Researcher: A tyrosine stands out among the leucines and isoleucines of this mostly helical site, on a tail fiber assembly protein from the Citrobacter freundii complex.

The target sequence is: MDSQFYWSPSLGGFLLASDKQIRLESSTWPADAVEINDAVAATFMSKPAVGQVLGNVNGEPAWVDAYQAGLPRDIDRQNRINTATQYIDSMQWRDKALTGRLGENDLKKYGQWIDYIDELKALDIAEPVTWPYMPE

The starting design, an 86-residue minibinder, is: SLTKKEIEEKLQKWLEGFKKGSEKLYKKFKKEGDEESIKKYLKENLEKGEEFSKNFPDKFQRKFMAGVVAIIAEFGKKIKKYKENN

Predicted structure:
Amino acid sequence: MDSQFYWSPSLGGFLLASDKQIRLESSTWPADAVEINDAVAATFMSKPAVGQVLGNVNGEPAWVDAYQAGLPRDIDRQNRINTATQYIDSMQWRDKALTGRLGENDLKKYGQWIDYIDELKALDIAEPVTWPYMPE
Amino acid sequence: SLTKKEIEEKLQKWLEGFKKGSEKLYKKFKKEGDEESIKKYLKENLEKGEEFSKNFPDKFQRKFMAGVVAIIAEFGKKIKKYKENN
């Protein structure tokens, strides 16, 4: 009934309904955010298959081929960042940490995903790029 | 405006304070059994850390919050292991 997630076509990503007020206060809530079915959000917040990233196709979430020819590099980078961000959120590592269920391997994975996002943002996309591999 | 170095110093100081407070309450938990105080402190500081991080550019927020979560994981695991062994 009440959606826990929003989709923003302009961001190509998901937002938590519980974050809406703080994001509005910080001017980081996208104007185009719309409620989205929880099952659809769960599908596209899962880890993508090899060679796929989360994209925005006709205003809706979709898996898109990461090797898609002609995709502008800035859009491709943003898609990869959004996928990583949503995957981190879906894993609920913060709740696991609070309840002592976040082991050393999980904490290492969390750091690897953060580093992956930082690597993506550091790329010089004015030049052809080699995309860093998504953490396992 | 704050420089990169000033931002990093503020964030590190916050993390150091959080870790020290967590250690103090963990010692109290071991001595007195007061699990609720340390768990409440960890949860409150997750929320306070997220709020504090909003004062800084996005790239600092992610790395800082990873540090917050790491401290929580350290003490969450210590509490769980202590209860299993005692």
């Amino acid at each position: 009934m009440d959606s826990q997630f929003y989709w923003s076509p302009s961001l190509g990503g998901f937002l938590l309904a519980s974050d809406k007020q703080i994001r509005l206060e910080s001017s980081t809530w996208p104007a185009d955010a719309v409620e989205i079915n929880d099952a659809v959000a769960a599908t596209f917040m899962s880890k993508p298959a090899v060679g796929q990233v989360l994209g925005n196709v006709n205003g809706e979430p979709a898996w898109v081929d990461a090797y898609q020819a002609g995709l502008p590099r800035d859009i491709d980078r943003q898609n990869r960042i959004n996928t990583a961000t949503q995957y981190i959120d879906s894993m609920q590592w913060r709740d696991k940490a609070l309840t002592g269920r976040l082991g050393e391997n999980d904490l290492k994975k969390y750091g690897q995903w953060i580093d992956y996002i930082d690597e993506l943002k550091a790329l010089d996309i004015a030049e052809p790029v080699t995309w860093p591999y998504m953490p396992e | 405006s704050l420089t990169k170095k000033e931002i990093e110093e503020k964030l590190q100081k916050w993390l150091e304070g959080f870790k020290k407070g967590s250690e103090k309450l963990y010692k109290k938990f071991k001595k007195e059994g007061d699990e609720e105080s340390i768990k409440k402190y960890l949860k409150e500081n997750l929320e306070k850390g997220e709020e504090f991080s909003k004062n800084f550019p996005d790239k600092f927020q992610r790395k800082f919050m990873a540090g917050v979560v790491a401290i929580i994981a350290e003490f969450g695991k210590k509490i769980k292991k202590y209860k299993e062994n005692n």

Modeller: Every structure and outcome here is computed from a model of the interface, and none is measured. Each trial alters the incumbent, the best design so far. Residues we name up to position 86 are the binder's, and higher ones are the target's.

Researcher: What does K77Q do, in the binder's third helix? The starting design has no reliable placement, so the lysine's contacts are unknown.

Modeller: It is expected to help, and becomes the incumbent. Q77 grazes the target's loop at G100, L102 and G103, where a neutral amide may suit the backbone better than a charge.

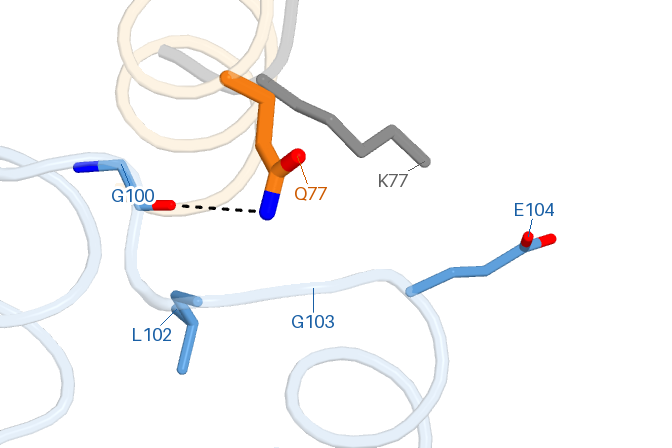
K77Q beside target G100, L102 and G103, with the old side chain gray, the new one orange and target residues blue. These views use one predicted model apiece and draw its polar contacts as dashes; the text goes by what most predictions agree on, which may be fewer bonds.

Researcher: In the same helix, R62 lies against I114, I117 and the like-charged K121, and forms a salt bridge with D118. What about R62E?

Modeller: Predicted binding is weaker. Glutamate pairs with K121 and keeps I114, but loses I117 and D118, while binder L46 and A73 lose packing too. The new charge pair apparently cannot repay those losses.

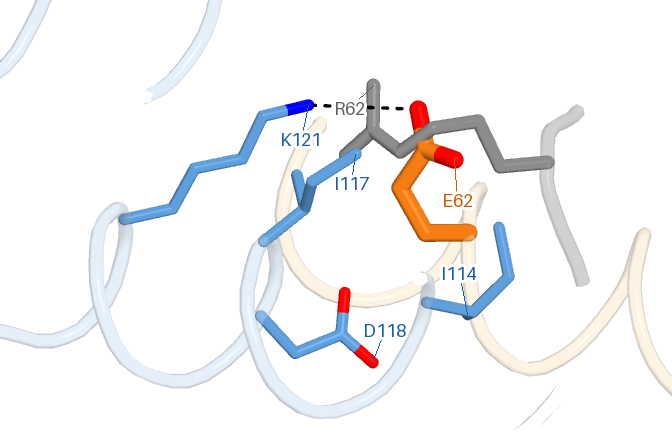
R62E with target I114, I117, D118 and K121.

Researcher: And R62H, replacing that same arginine?

Modeller: It comes out behind in the prediction, with no dependable placement. Histidine is shorter and mostly neutral, so it probably cannot match arginine's pairing with D118.

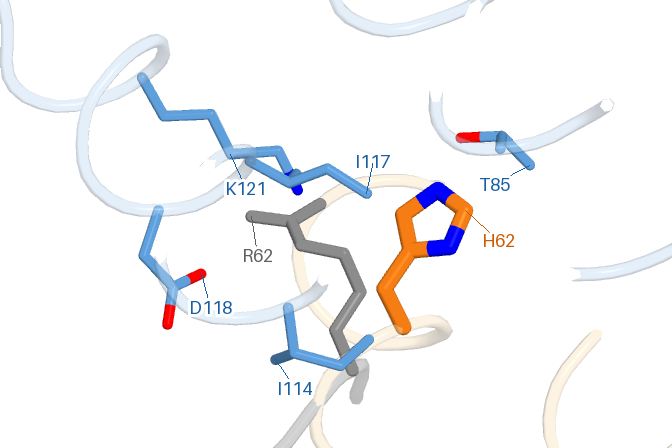
R62H with target I114, I117, D118 and K121.

Researcher: I72, also in the third helix, rests on A97 and L98. How does I72R fare?

Modeller: The calculation strongly disfavors it and cannot dock the binder with confidence. A long, charged side chain likely fits this nonpolar patch poorly.

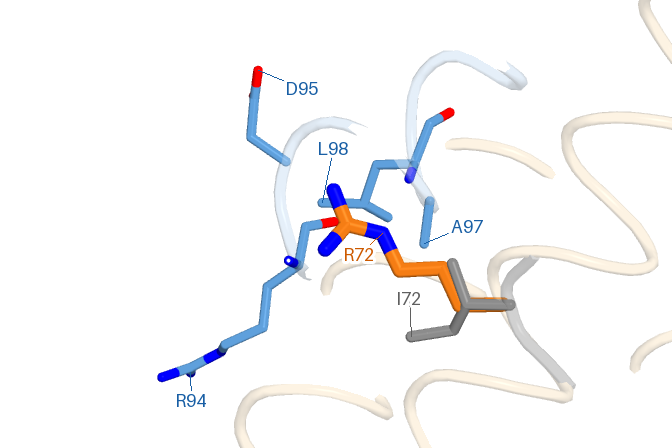
I72R laid onto the earlier pose, near target R94, A97 and L98.

Researcher: What about I72K, at the same contact with A97 and L98?

Modeller: Predicted binding is far weaker, again without a settled position. Burying a charge is costly, and the target's nearby R94 may add repulsion.

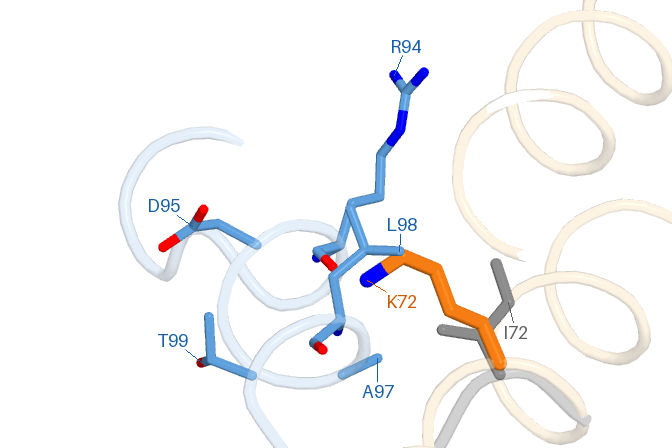
I72K laid onto the earlier pose, near target R94, A97 and L98.

Researcher: Nearby, A70 sits against L107. What does A70V do?

Modeller: It is expected to hurt, and the binding arrangement becomes uncertain. There may be too little room for a branched side chain, and valine also suits helices less than alanine does.

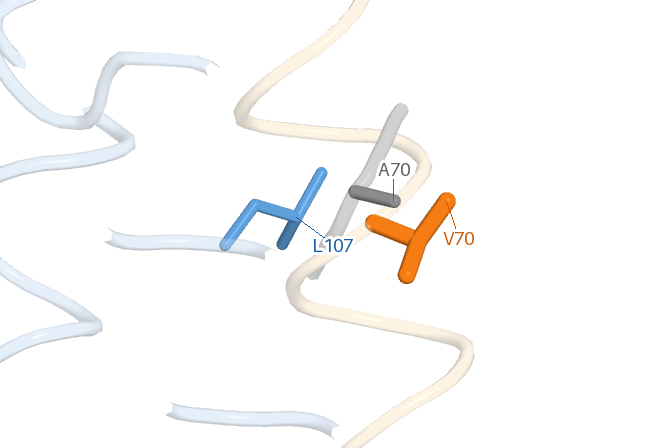
A70V beside target L107.

Researcher: Q77 only brushes G100, L102 and G103. What happens with Q77W?

Modeller: The modelled interaction gets weaker, so glutamine stays. As with lysine, no clear placement emerges, which suggests that this loop prefers a modest, neutral, polar partner.

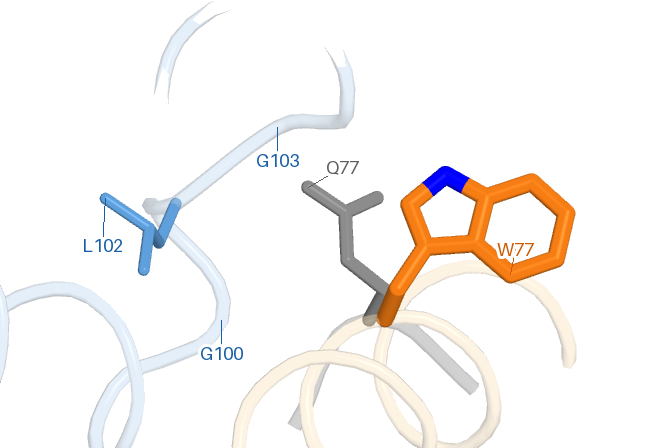
Q77W with target G100, L102 and G103.

Researcher: Its neighbor G76 scarcely reaches A97 and G100. How does G76M do?

Modeller: It comes out far ahead in the prediction and joins K77Q in the incumbent. Methionine settles against L98, T99 and G100, although A73 leaves A97. It plausibly fills space that glycine leaves empty, and may steady the helix as well.

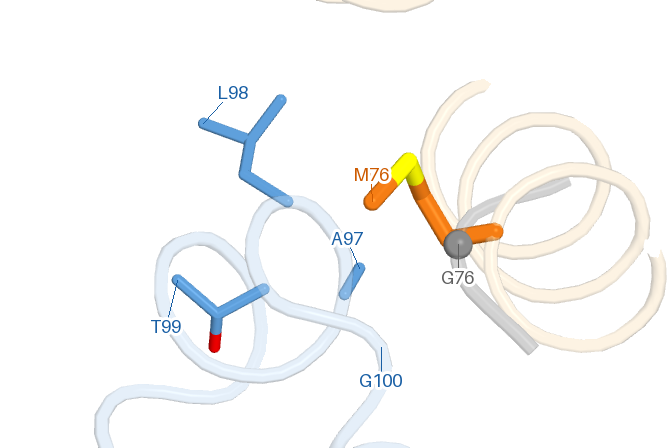
G76M with target A97, L98, T99 and G100.

Researcher: In the binder's second helix, K43 leans on L98. What about K43I?

Modeller: That is disfavored by the calculation. Isoleucine hardly reaches L98, L46 comes off R94, and Q77 loses a hydrogen bond to the L102 backbone. Lysine's long carbon chain probably supplies reach that isoleucine lacks.

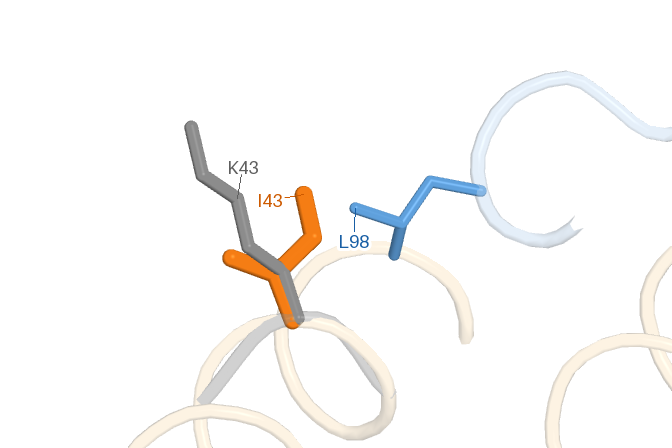
K43I beside target L98, with the old binder laid onto the new pose.

Researcher: Back at I72, on A97 and L98, what does I72L do?

Modeller: The modelled interaction gets much weaker. Leucine keeps both contacts, yet the distant R62 loses I117, K121 and its salt bridge with D118. Moving the side chain's branch point may shift how the whole helix sits.

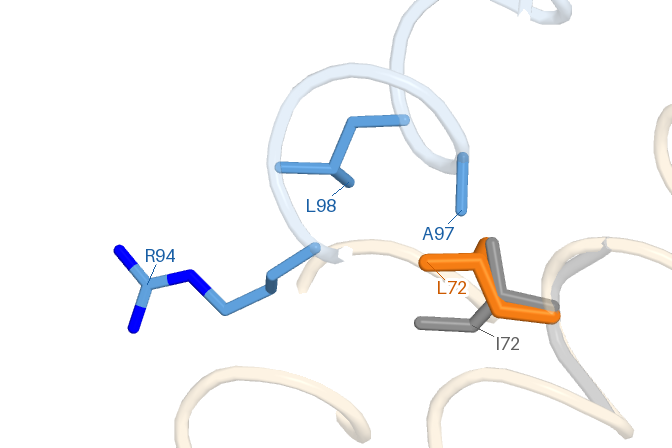
I72L with target R94, A97 and L98, the old binder laid onto the new pose.

Researcher: And I72P, against that same pair?

Modeller: It is expected to hurt, though less than leucine. Proline still meets A97 and L98, E47 gains a salt bridge with R94, and A73 regains A97. However, D58 loses its salt bridge with K121, and R62 leaves I117 and K121. Isoleucine's shape again seems to matter, but the contacts don't explain why helix-breaking proline costs less.

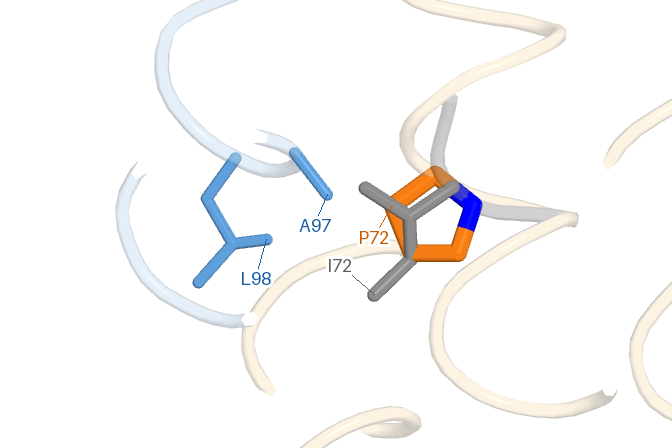
I72P with target A97 and L98, the old binder laid onto the new pose.

Researcher: R62 spans I114, I117, D118 and K121 in the incumbent. What follows from R62S?

Modeller: Predicted binding is much weaker. Serine retains only I114. Elsewhere, A66 picks up I114 and A70 picks up L107, which A73 loses. Together, the substitutions here suggest that both arginine's length and its charge count.

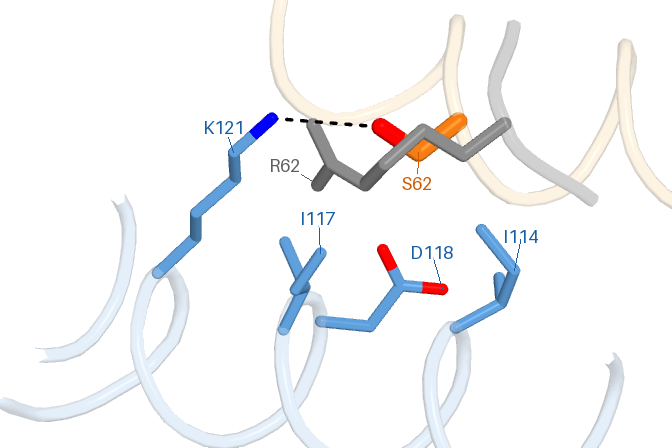
R62S with target I114, I117, D118 and K121.

Researcher: A73, in the third helix, nestles against L102 and L107. How does A73F fare?

Modeller: It falls behind in the prediction. The ring adds G103 and E104 to those contacts, and V69 gains R94. But M76 leaves L98 and T99, and Q77 loses a hydrogen bond to the G100 backbone, so the bulk may pry its neighbors away.

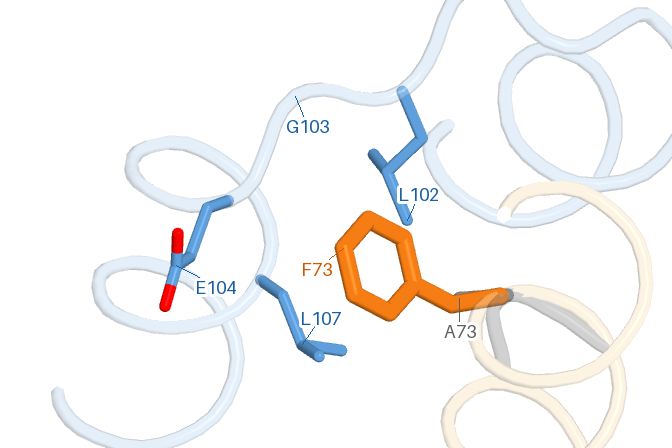
A73F with target L102, G103, E104 and L107, the old binder laid onto the new pose.

Researcher: One turn earlier, V69 presses on the site's tyrosine, Y110. What about V69P?

Modeller: It is expected to hurt badly, and leaves no trustworthy placement. Proline lacks the backbone hydrogen bond donor that a helix relies on, so it probably distorts this central stretch.

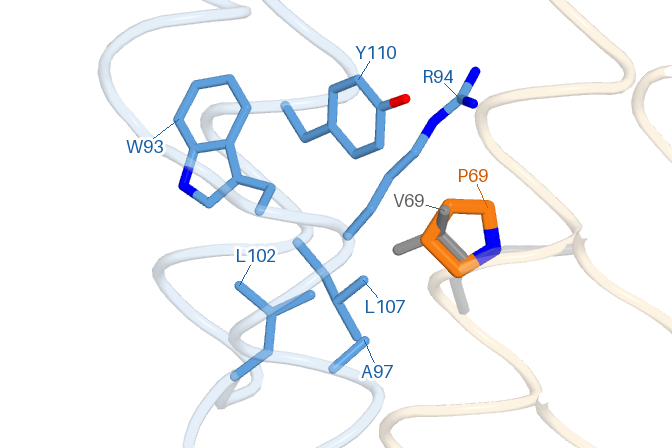
V69P laid onto the earlier pose, near target W93, L107 and Y110.

Researcher: Farther along that helix, K80 just skims G100. What does K80I change?

Modeller: Predicted binding is about the same, and the incumbent keeps lysine. Isoleucine sits more fully against G100, but this peripheral contact seems to add little.

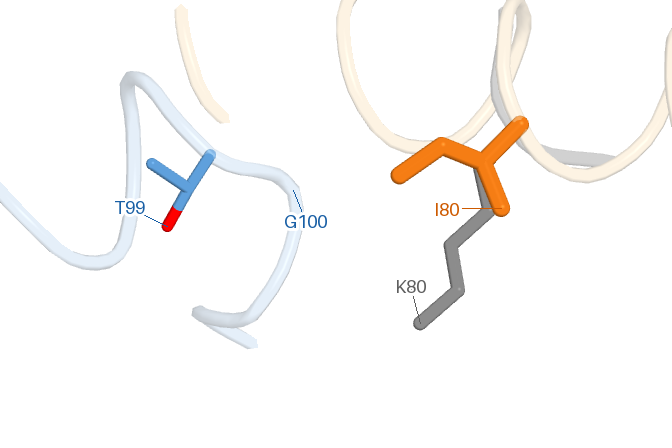
K80I with target T99 and G100.

Researcher: What about A73G, removing the methyl group that meets L102 and L107?

Modeller: It is heavily disfavored by the calculation, and the binder's position becomes unclear. The likely costs are lost packing and a more flexible helix.

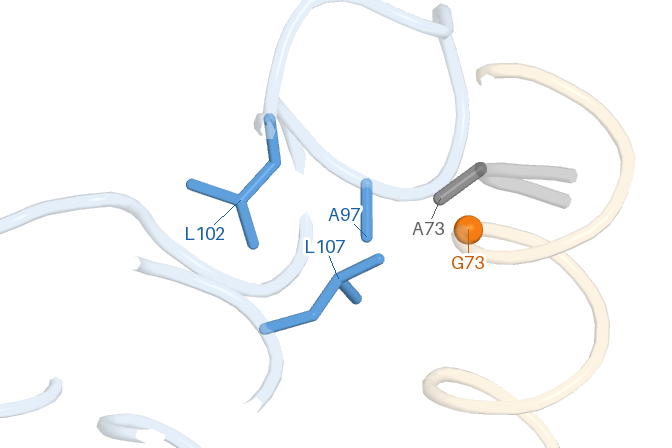
A73G with target A97, L102 and L107.

Researcher: K63, early in the third helix, forms a salt bridge with D115. How does K63I do?

Modeller: It comes out far behind in the prediction. Isoleucine makes only glancing contact with I114 and D118, and the salt bridge is gone. This acidic stretch appears to prefer a positive partner.

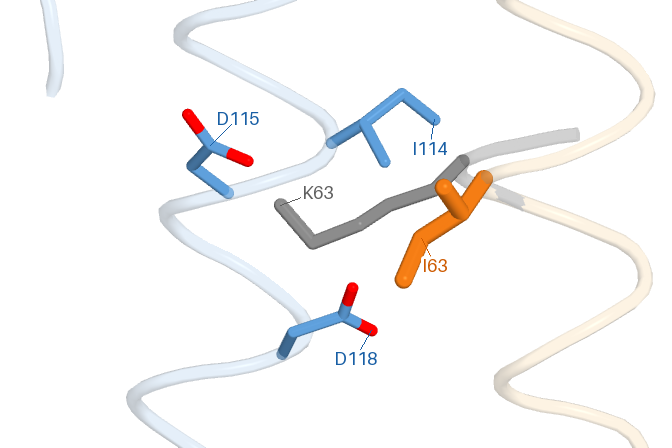
K63I with target I114, D115 and D118.

Researcher: And A73Q, where alanine contacts L102 and L107?

Modeller: The modelled interaction is essentially unchanged, so alanine stays. Glutamine keeps both contacts and hydrogen-bonds to the L102 backbone, while A70 gains L107 and A66 loses Y110. A flexible side chain may fit where a rigid ring does not, with gains and losses roughly cancelling.

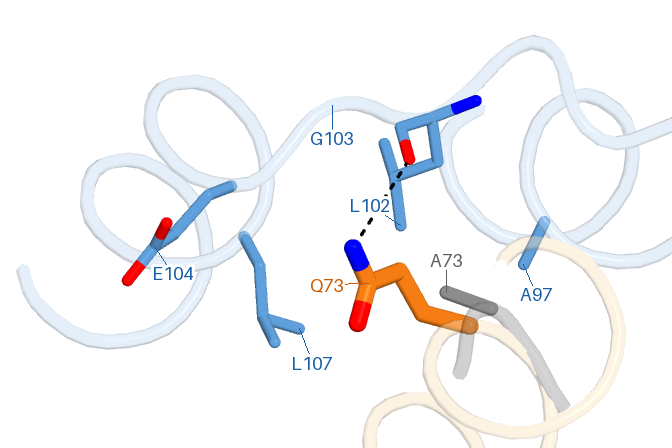
A73Q with target A97, L102 and L107.

Researcher: A66, in the same helix, touches Y110. What does A66L do?

Modeller: The calculation favors it, and it enters the incumbent. Leucine covers both Y110 and G111, while A70 takes over L107 from A73. Because G111 has no side chain, it probably leaves a hollow beside the tyrosine that leucine can fill.

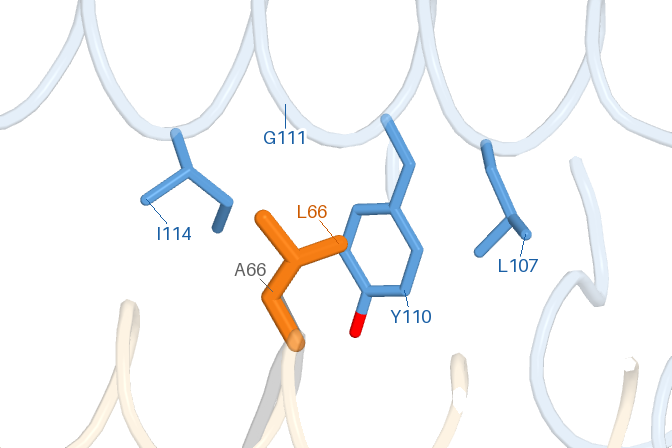
A66L with target L107, Y110, G111 and I114.

Researcher: Which design is best overall?

Modeller: The one carrying A66L/G76M/K77Q, whose predicted binding is far stronger than the starting design's and whose interface is modelled with confidence.

Its sequence is: SLTKKEIEEKLQKWLEGFKKGSEKLYKKFKKEGDEESIKKYLKENLEKGEEFSKNFPDKFQRKFMLGVVAIIAEFMQKIKKYKENN

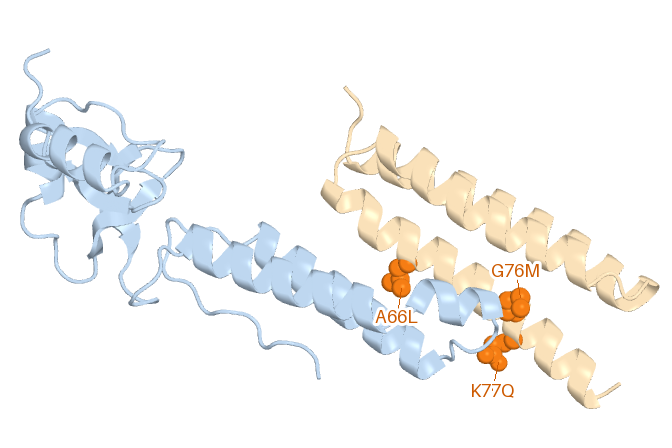
The final complex, with the target pale blue, the binder pale orange and the side chains changed by A66L/G76M/K77Q as orange spheres.

Researcher: So what does this target want from a binder?

Modeller: The predictions favor a helix with a closely fitted nonpolar face: L66 and V69 on the target's Y110, a small A70 on L107, A73 on L102, I72 on A97 and L98, and a long M76 on L98 and T99. At one end, the neutral amide of Q77 hydrogen-bonds to the backbone of G100 and L102. At the other, they favor a long, positive R62 that lies across I114 and I117 and pairs with D118, while D58 pairs with K121. Lysine is also preferred to isoleucine at 63, although its salt bridge is not among the final contacts. The second helix adds K43 on L98, L46 on R94 and L98, and a salt bridge from E50 to R94.

The predictions argue against shortening R62 or K43, putting proline or glycine into the contact face, and adding bulk as valine at 70 or an aromatic ring at 73 or 77. Glutamine at 73 and isoleucine at 80 are tolerated without gain. At 72 they favor isoleucine over every alternative tried, even leucine, which suggests that shape matters there as well as nonpolar character.